# Editing a Helical Minibinder Against a DUF6261 Protein

A methionine lay amid the binding site, with two glutamates to one side and a largely nonpolar stretch of helix to the other. The target was a DUF6261 family protein from Abyssalbus ytuae, possibly a single domain of it, and the binder was a 67-residue minibinder.

Target: MEIISIPQLRLGQLQTLTEQTLELTKPVEQIATYVAAVEAAFEPFRSGMLKEFTVSDKRALDNIRDKYLSSLFMGIKIEKNYPQEDTVLQEIVGKLRQVARKYSADINRLPYDEETAAIDNLLAELETVDMQGMPHLVRWVDKIKVANENFKAASKEYLESTVKYSATQSASAAAPALVAALEELYTMFFAYTKVAADETLVTVYRELAELVDAYR

Starting design: MKKLKEVQREARELSKENLSPEEALDAVERMVKKYRKDPNSRGFRKALISLIAKFIDSFVEKRKKKQ

Predicted complex (target, then binder):
Amino acid sequence: MEIISIPQLRLGQLQTLTEQTLELTKPVEQIATYVAAVEAAFEPFRSGMLKEFTVSDKRALDNIRDKYLSSLFMGIKIEKNYPQEDTVLQEIVGKLRQVARKYSADINRLPYDEETAAIDNLLAELETVDMQGMPHLVRWVDKIKVANENFKAASKEYLESTVKYSATQSASAAAPALVAALEELYTMFFAYTKVAADETLVTVYRELAELVDAYR
Amino acid sequence: MKKLKEVQREARELSKENLSPEEALDAVERMVKKYRKDPNSRGFRKALISLIAKFIDSFVEKRKKKQ
């Protein structure tokens, strides 16, 4: 049995590890002072994580936009190869390919705001094409429209959140104090298990050690 | 590292004393807190934890021999 050492963690892992540590150690009265110190250091860290959450949310919504864009372009490519005998539909596919070529290069590699504008322009050009004969492509256009609006909404919320939390310490800035408090808790818990020789303490400490090992 | 040698010296001096369980726990707490305020690399923190573990083990072995 050794003193628990904290591995290098991403901020989300540090948040989860802290929550799990507090849950396991709350009932242990001998170390209550150190549990309280972790709680105190966790408060500014948690506030900083909320401020940063909107950035992560935007990234997830952008990934959805990219997925739907790629699906539309792939569908148009498939239609290019389909042996279509209807000359009206052949002409529509030709128009769709011309529009797609303008945007398909690296649209999903653009900075978020440039991608949003490029998608708006793509959707405006697609409206000039009568796609009634291609419901299998229209469904992707509809998905792209919704996904782009969802991203715009998240960008608005991010801007509003930035103003609201402008004085809030970042999670990265709060993390060192939280890590230090966790190290003190783990060290003192080990010390108490050795000095008191209480099997209840040893059992909880071992569970905590296994919990931390899961992050290695 | 200058700070690590200071901790080693302090732990060695404390190991020579006949500490009560409460005094041993207070010593561990002081060692952890004393070096928390300084800039610390991951390597330094791991070395500090190892030194504290040795101190605790030495304390426990000393008490067994007294019994």
């Amino acid at each position: 049995m050794e003193i628990i050492s904290i591995p290098q963690l991403r901020l989300g892992q540090l948040q989860t590890l802290t929550e799990q540590t507090l849950e396991l150690t709350k009932p242990v009265e001998q170390i209550a002072t150190y549990v309280a110190a972790v709680e105190a250091a966790f408060e500014p860290f948690r506030s900083g994580m909320l401020k940063e959450f909107t950035v992560s949310d935007k990234r997830a919504l952008d990934n959805i936009r990219d997925k739907y864009l790629s699906s539309l372009f792939m569908g148009i490519k498939i239609e290019k190869n389909y042996p279509q005998e209807d000359t009206v539909l052949q002409e529509i596919v030709g128009k769709l390919r011309q529009v797609a070529r303008k945007y398909s290069a690296d649209i999903n590699r653009l900075p978020y705001d440039e991608e949003t504008a490029a998608i708006d322009n793509l959707l405006a050009e697609l409206e000039t094409v009568d796609m009634q004969g291609m419901p299998h492509l229209v469904r992707w256009v509809d998905k792209i429209k919704v996904a782009n609006e969802n991203f715009k909404a998240a960008s608005k919320e991010y801007l509003e959140s930035t103003v609201k939390y402008s004085a809030t310490q970042s999670a990265s800035a709060a993390a060192p104090a939280l890590v230090a408090a966790l190290e003190e808790l783990y060290t003192m818990f080990f010390a108490y298990t050795k000095v008191a020789a209480d099997e209840t303490l040893v059992t909880v400490y071992r569970e905590l050690a296994e919990l931390v090992d899961a992050y290695r | 590292m200058k700070k690590l040698k200071e901790v080693q010296r302090e732990a060695r001096e404390l190991s020579k004393e006949n500490l009560s369980p409460e005094e041993a726990l207070d010593a561990v707490e002081r060692m952890v807190k004393k070096y928390r305020k300084d800039p610390n690399s991951r390597g330094f923190r791991k070395a500090l934890i190892s030194l504290i573990a040795k101190f605790i083990d030495s304390f426990v072995e000393k008490r067994k021999k007294k019994q």

Binder helices 2 and 3 lay against the target helix bearing M188, and helix 3 also reached the target's N-terminal loop. Each design was made from, and compared with, the best one so far, called the reference. All structures and binding outcomes here were computed, and none was measured in an assay.

## 1. R45→L and I56→A

The binder with R45→L and I56→A was predicted to bind far less avidly than the reference. On helix 3, R45 had formed a salt bridge with target E183, and I56 had rested against target F190, A191 and K194. The variant could not be placed reliably. Alanine fills much less space than isoleucine, which may have mattered, although the edits were not tested separately.

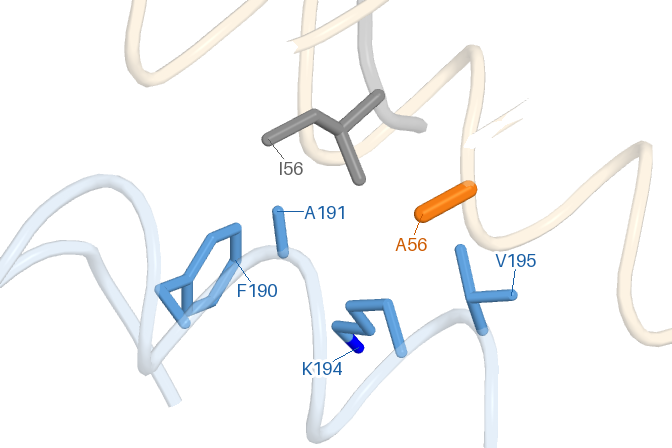
I56→A beside target F190, A191, K194 and V195, with the old side chain gray, the new one orange and the target's residues blue. These views use one predicted model apiece and draw its polar contacts as dashes; the text counts only contacts that most of the models share.

## 2. R45→Y and I49→V

With R45→Y and I49→V, modelled binding stayed about the same. Tyrosine gave up the salt bridge but lay against target E183, hydrogen bonding to its backbone and to target T187. These contacts may have compensated. One turn along helix 3, valine touched target I3 as isoleucine had. Neither edit was kept.

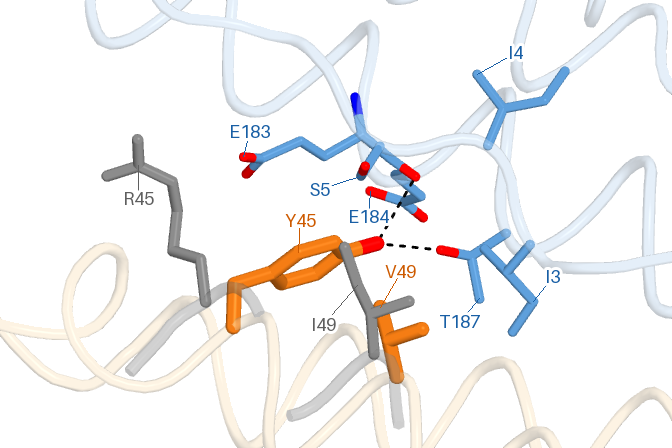
R45→Y and I49→V with target I3, S5, E183 and T187.

## 3. L25→E and R42→D

The predicted effect of L25→E and R42→D on binding was a large reduction. L25, on helix 2, had nestled among target A191, Y192 and V195, whereas R42, on helix 3, had only grazed target Q8. No dependable complex emerged. Burying a carboxylate is costly, making L25→E the likelier cause.

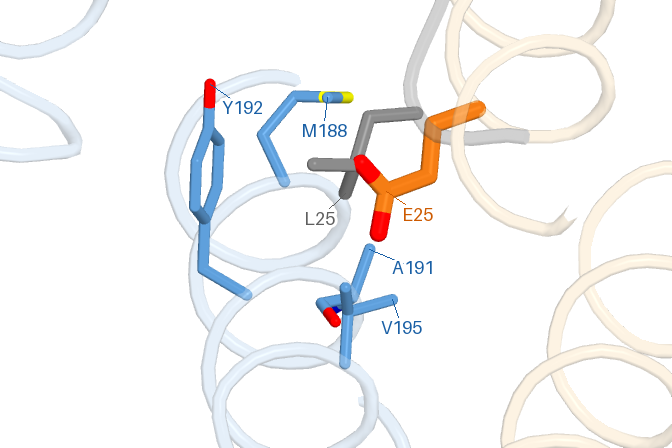
L25→E, overlaid on the reference pose, with target M188, A191, Y192 and V195.

## 4. E29→I and I52→R

E29→I and I52→R rendered the binder far less potent in the prediction, and its position became uncertain. E29, on helix 2, had hydrogen bonded to target Y34 and touched target M188. I52, on helix 3, had met target I3 and T187. A long, charged arginine may have fitted poorly there, but either edit could have been responsible.

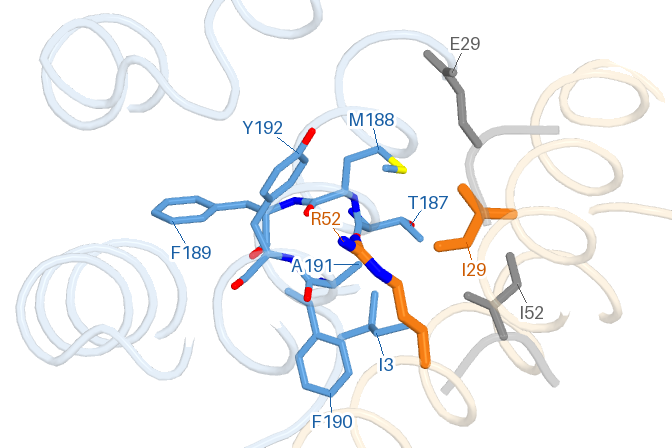
E29→I and I52→R, overlaid on the reference pose, near target I3, T187 and M188.

## 5. V7→A and R45→K

The binder with V7→A and R45→K was expected to bind more avidly, and it became the reference. Position 7, on helix 1, made no lasting target contact before or after, and lysine preserved the salt bridge to target E183. Elsewhere, binder A53 reached target F190, binder D57 paired with target K194, and binder E29 no longer sat close to the like charge of target E184. A small shift in seating may explain the gain, which could not be assigned to either edit.

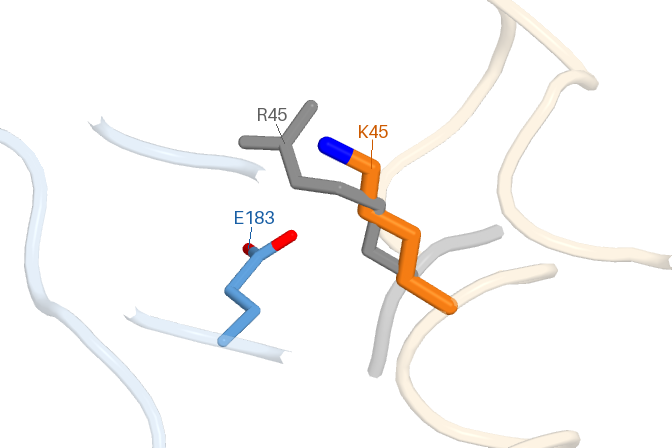
R45→K beside target E183.

## 6. Q8→E, P21→K, E29→L and I52→L

For Q8→E, P21→K, E29→L and I52→L, the calculation indicated much worse binding, with no settled arrangement. Binder Q8 had made no stable contact, and P21, on helix 2, had only brushed target V195. E29 had met target Y34 and M188, and I52 target I3 and T187. These contacts did not reveal which edit did the damage.

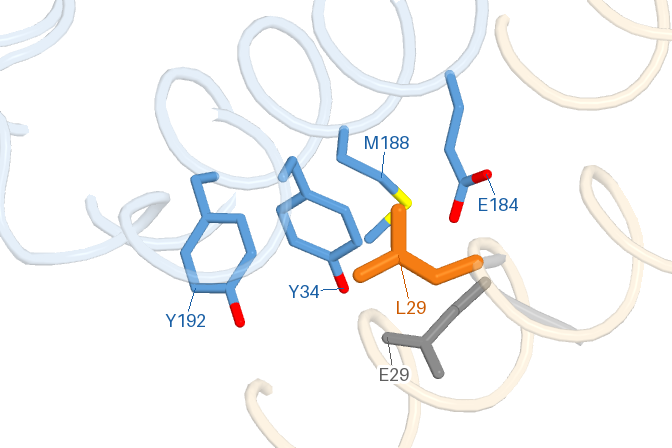
E29→L, overlaid on the reference pose, with target Y34, E184, M188 and Y192.

## 7. L25→Q and A53→R

The computed effect of L25→Q and A53→R was a steep reduction in binding, and no reliable complex was found. Glutamine brought a polar amide to the nonpolar seat of L25. On helix 3, arginine replaced a small alanine that had fitted against target I3 and F190. Both lost water-excluding contacts and crowding were plausible causes.

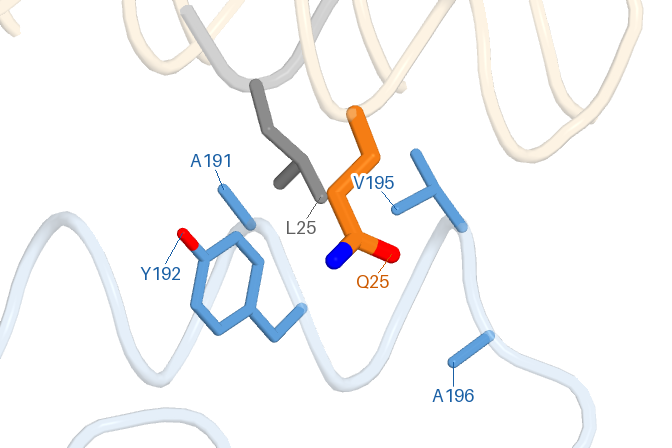
L25→Q with target A191, Y192, V195 and A196.

## 8. P21→F, V28→W, V32→R and I49→L

P21→F, V28→W, V32→R and I49→L made the binder far less potent in the model, leaving its placement unresolved. On helix 2, V28 had touched target M188 and A191, and V32 target E184 and T187. Much larger residues there may have held the helices apart. The edits at binder P21, near target V195, and binder I49, against target I3, could also have contributed.

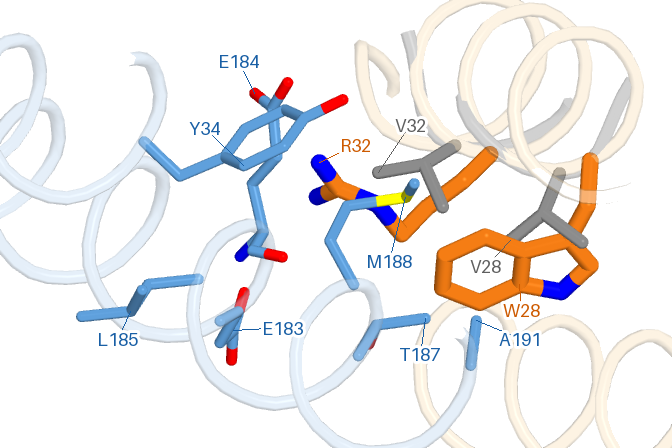
V32→R and V28→W, overlaid on the reference pose, near target E184, T187, M188 and A191.

## 9. E29→I and K33→L

The binder with E29→I and K33→L was predicted to bind far less avidly, and it found no convincing position. Leucine could not replace the salt bridge from K33, on helix 2, to target E184. Isoleucine could not hydrogen bond to target Y34, and its β-branched shape may have fitted poorly, as it had also appeared in design 4.

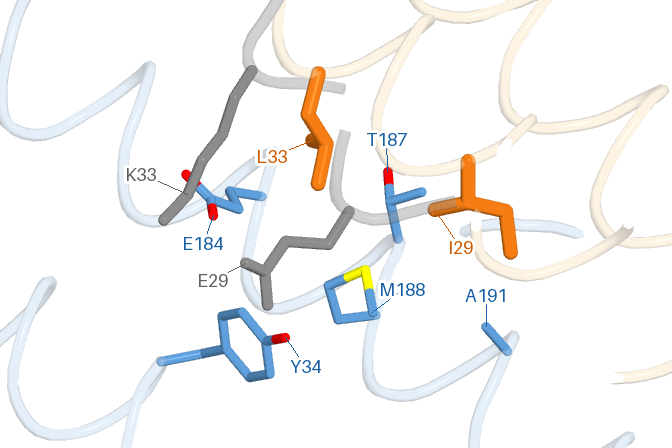
E29→I and K33→L, overlaid on the reference pose, near target Y34, E184 and M188.

## 10. E29→D and K45→I

With E29→D and K45→I, predicted binding was about unchanged, and the reference stood. Aspartate retained the hydrogen bond to target Y34 and the contact with target M188, although it lay near the negative charge of target E184. Isoleucine lost the salt bridge and scarcely reached target E183. That bridge therefore seemed dispensable, pointing to I56→A as the likelier problem in design 1.

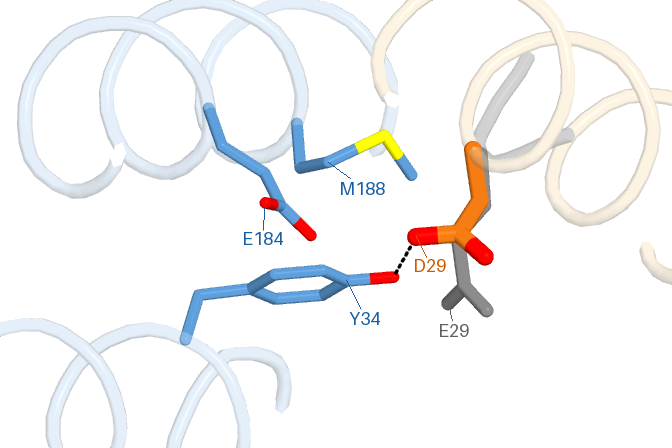
E29→D with target Y34, E184 and M188.

## 11. I49→Q and D57→S

The modelled effect of I49→Q and D57→S on binding was neutral, and neither was retained. Glutamine still lay against target I3, suggesting that this loop accepted a polar neighbor. Serine, farther along helix 3, lost the salt bridge to target K194. Meanwhile, binder L25 gained contact with target M188, and binder E29 again approached target E184.

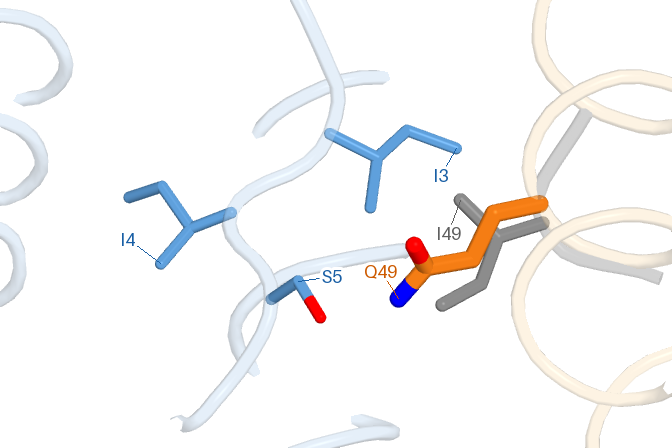
I49→Q with target I3, I4 and S5.

## 12. L25→R and D57→T

L25→R and D57→T left the binder far less potent by prediction, without a trustworthy complex. Threonine removed the charge that had paired with target K194, but design 11 had tolerated a similar loss. Suspicion thus fell on arginine, which carried a charge into the patch formed by target A191, Y192 and V195.

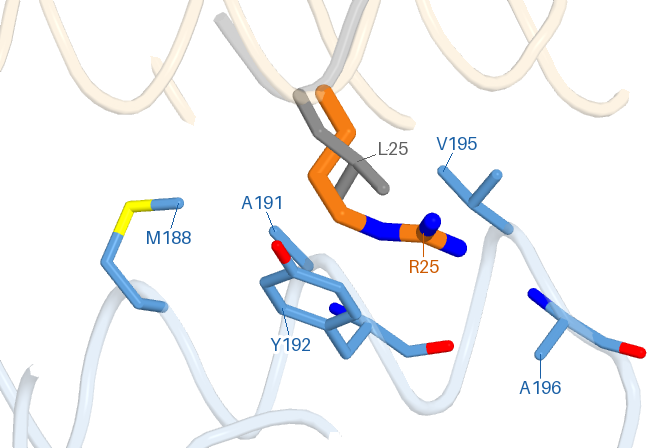
L25→R, overlaid on the reference pose, with target M188, A191, Y192 and V195.

## 13. L25→D and A53→G

The binder with L25→D and A53→G was expected to bind far less avidly, and its orientation was undetermined. Short, charged aspartate was an unlikely substitute for leucine in that same patch. Glycine removed the methyl group that had touched target I3 and F190, and it may also have loosened helix 3.

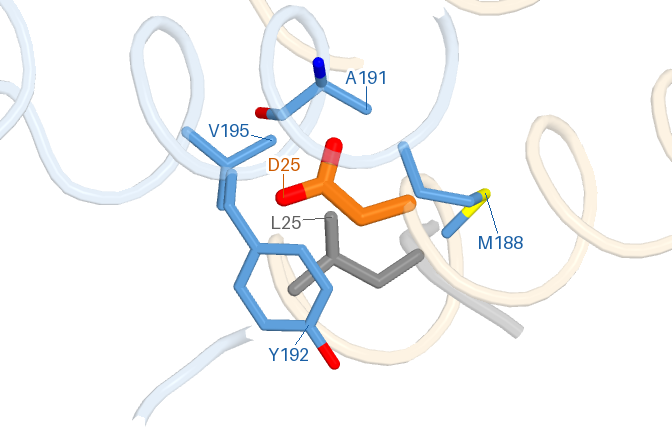
L25→D, overlaid on the reference pose, with target M188, A191, Y192 and V195.

## 14. L25→W and K33→R

For L25→W and K33→R, computed binding was much worse, and no firm placement resulted. Arginine preserved the positive charge that had faced target E184, making tryptophan the stronger suspect. Its ring was hydrophobic but perhaps too bulky for the space beside target Y192, which would mean that position 25 depended on shape as well as polarity.

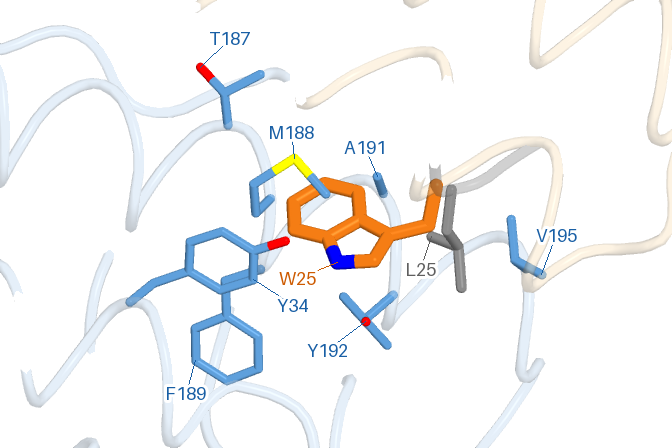
L25→W, overlaid on the reference pose, near target M188, A191, Y192 and V195.

## 15. V32→N and I49→N

The predicted effect of V32→N and I49→N was an improvement in binding, and both entered the reference. The asparagines kept their predecessors' contacts, N32 with target E184 and T187, and N49 with target I3. Binder R36 exchanged its salt bridge with target E184 for a hydrogen bond to target T187, and binder K45 settled against target E183. Small amides may have suited these partly polar surroundings, although neither was tested alone.

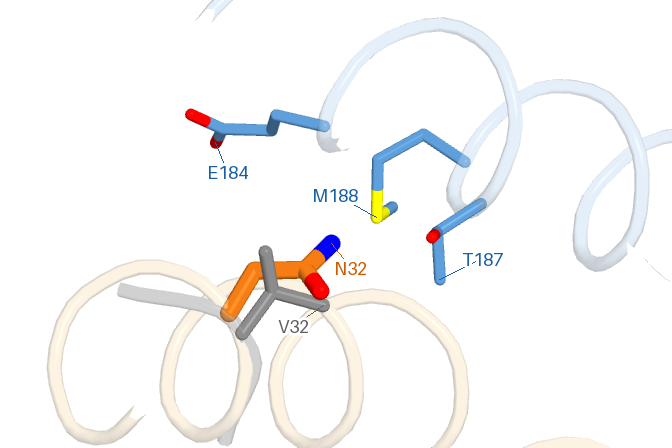
V32→N with target E184, T187 and M188.

## 16. E29→L, S50→D, I52→L and D57→E

E29→L, S50→D, I52→L and D57→E rendered the binder more potent in the prediction, and all were kept. L29 gave up the hydrogen bond to target Y34 but lay against target Y34, E184 and M188, with no charge to repel the glutamate. The longer E57 kept the salt bridge to target K194 and also rested along its side chain.

L52 only grazed target I3 and T187, and D50, previously a serine without stable contacts, approached the like charge of target E2. Nearby, binder K46 paired with target E2, N49 hydrogen bonded to target S5, and I56 reached target V195, which binder F59 no longer touched. No single edit could be credited. Both leucines had appeared in design 6, so that loss probably arose from its other edits or its different background.

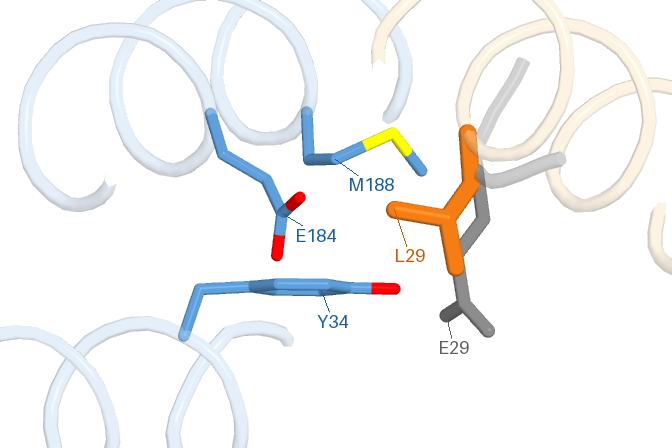
E29→L with target Y34, E184 and M188.

## What the target wants from a binder

Design 16 was the best overall, with a confidently modelled interface and far better predicted binding than the start. It carried V7→A, E29→L, V32→N, R45→K, I49→N, S50→D, I52→L and D57→E.

Final design: MKKLKEAQREARELSKENLSPEEALDAVLRMNKKYRKDPNSRGFKKALNDLLAKFIESFVEKRKKKQ

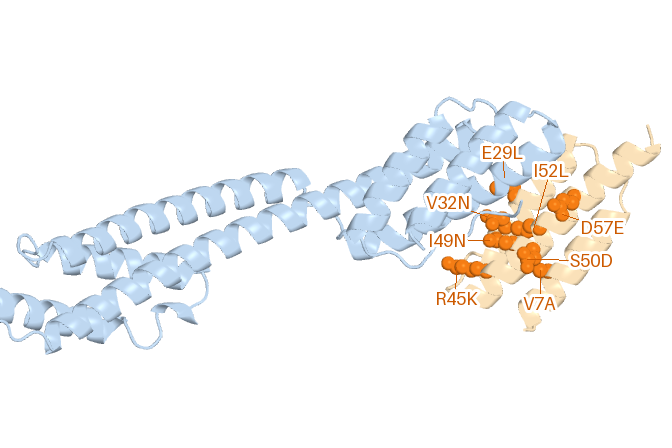
The whole final complex, with the target pale blue, the binder pale orange and the side chains that differ from the start as orange spheres.

The predictions favored a closely fitted nonpolar center: binder L25 against target M188, A191, Y192 and V195, binder I56 against target F190 through V195, and compact residues at binder positions 28 and 53. Leucine suited position 29, beside target Y34, in the final combination.

Around that center, they favored polar side chains: asparagines at binder positions 32 and 49, lysines at 33, 45 and 46 facing target E184, E183 and E2, and glutamate at 57 facing target K194. Positions 45, 49 and 57 tolerated varied chemistry.

The clearest thing to avoid was a charged, polar or oversized residue at binder position 25. Bulk at 28, 32 or 53, arginine at 52 and alanine at 56 also accompanied large predicted losses, although each of these edits, like those at 25, came with at least one other.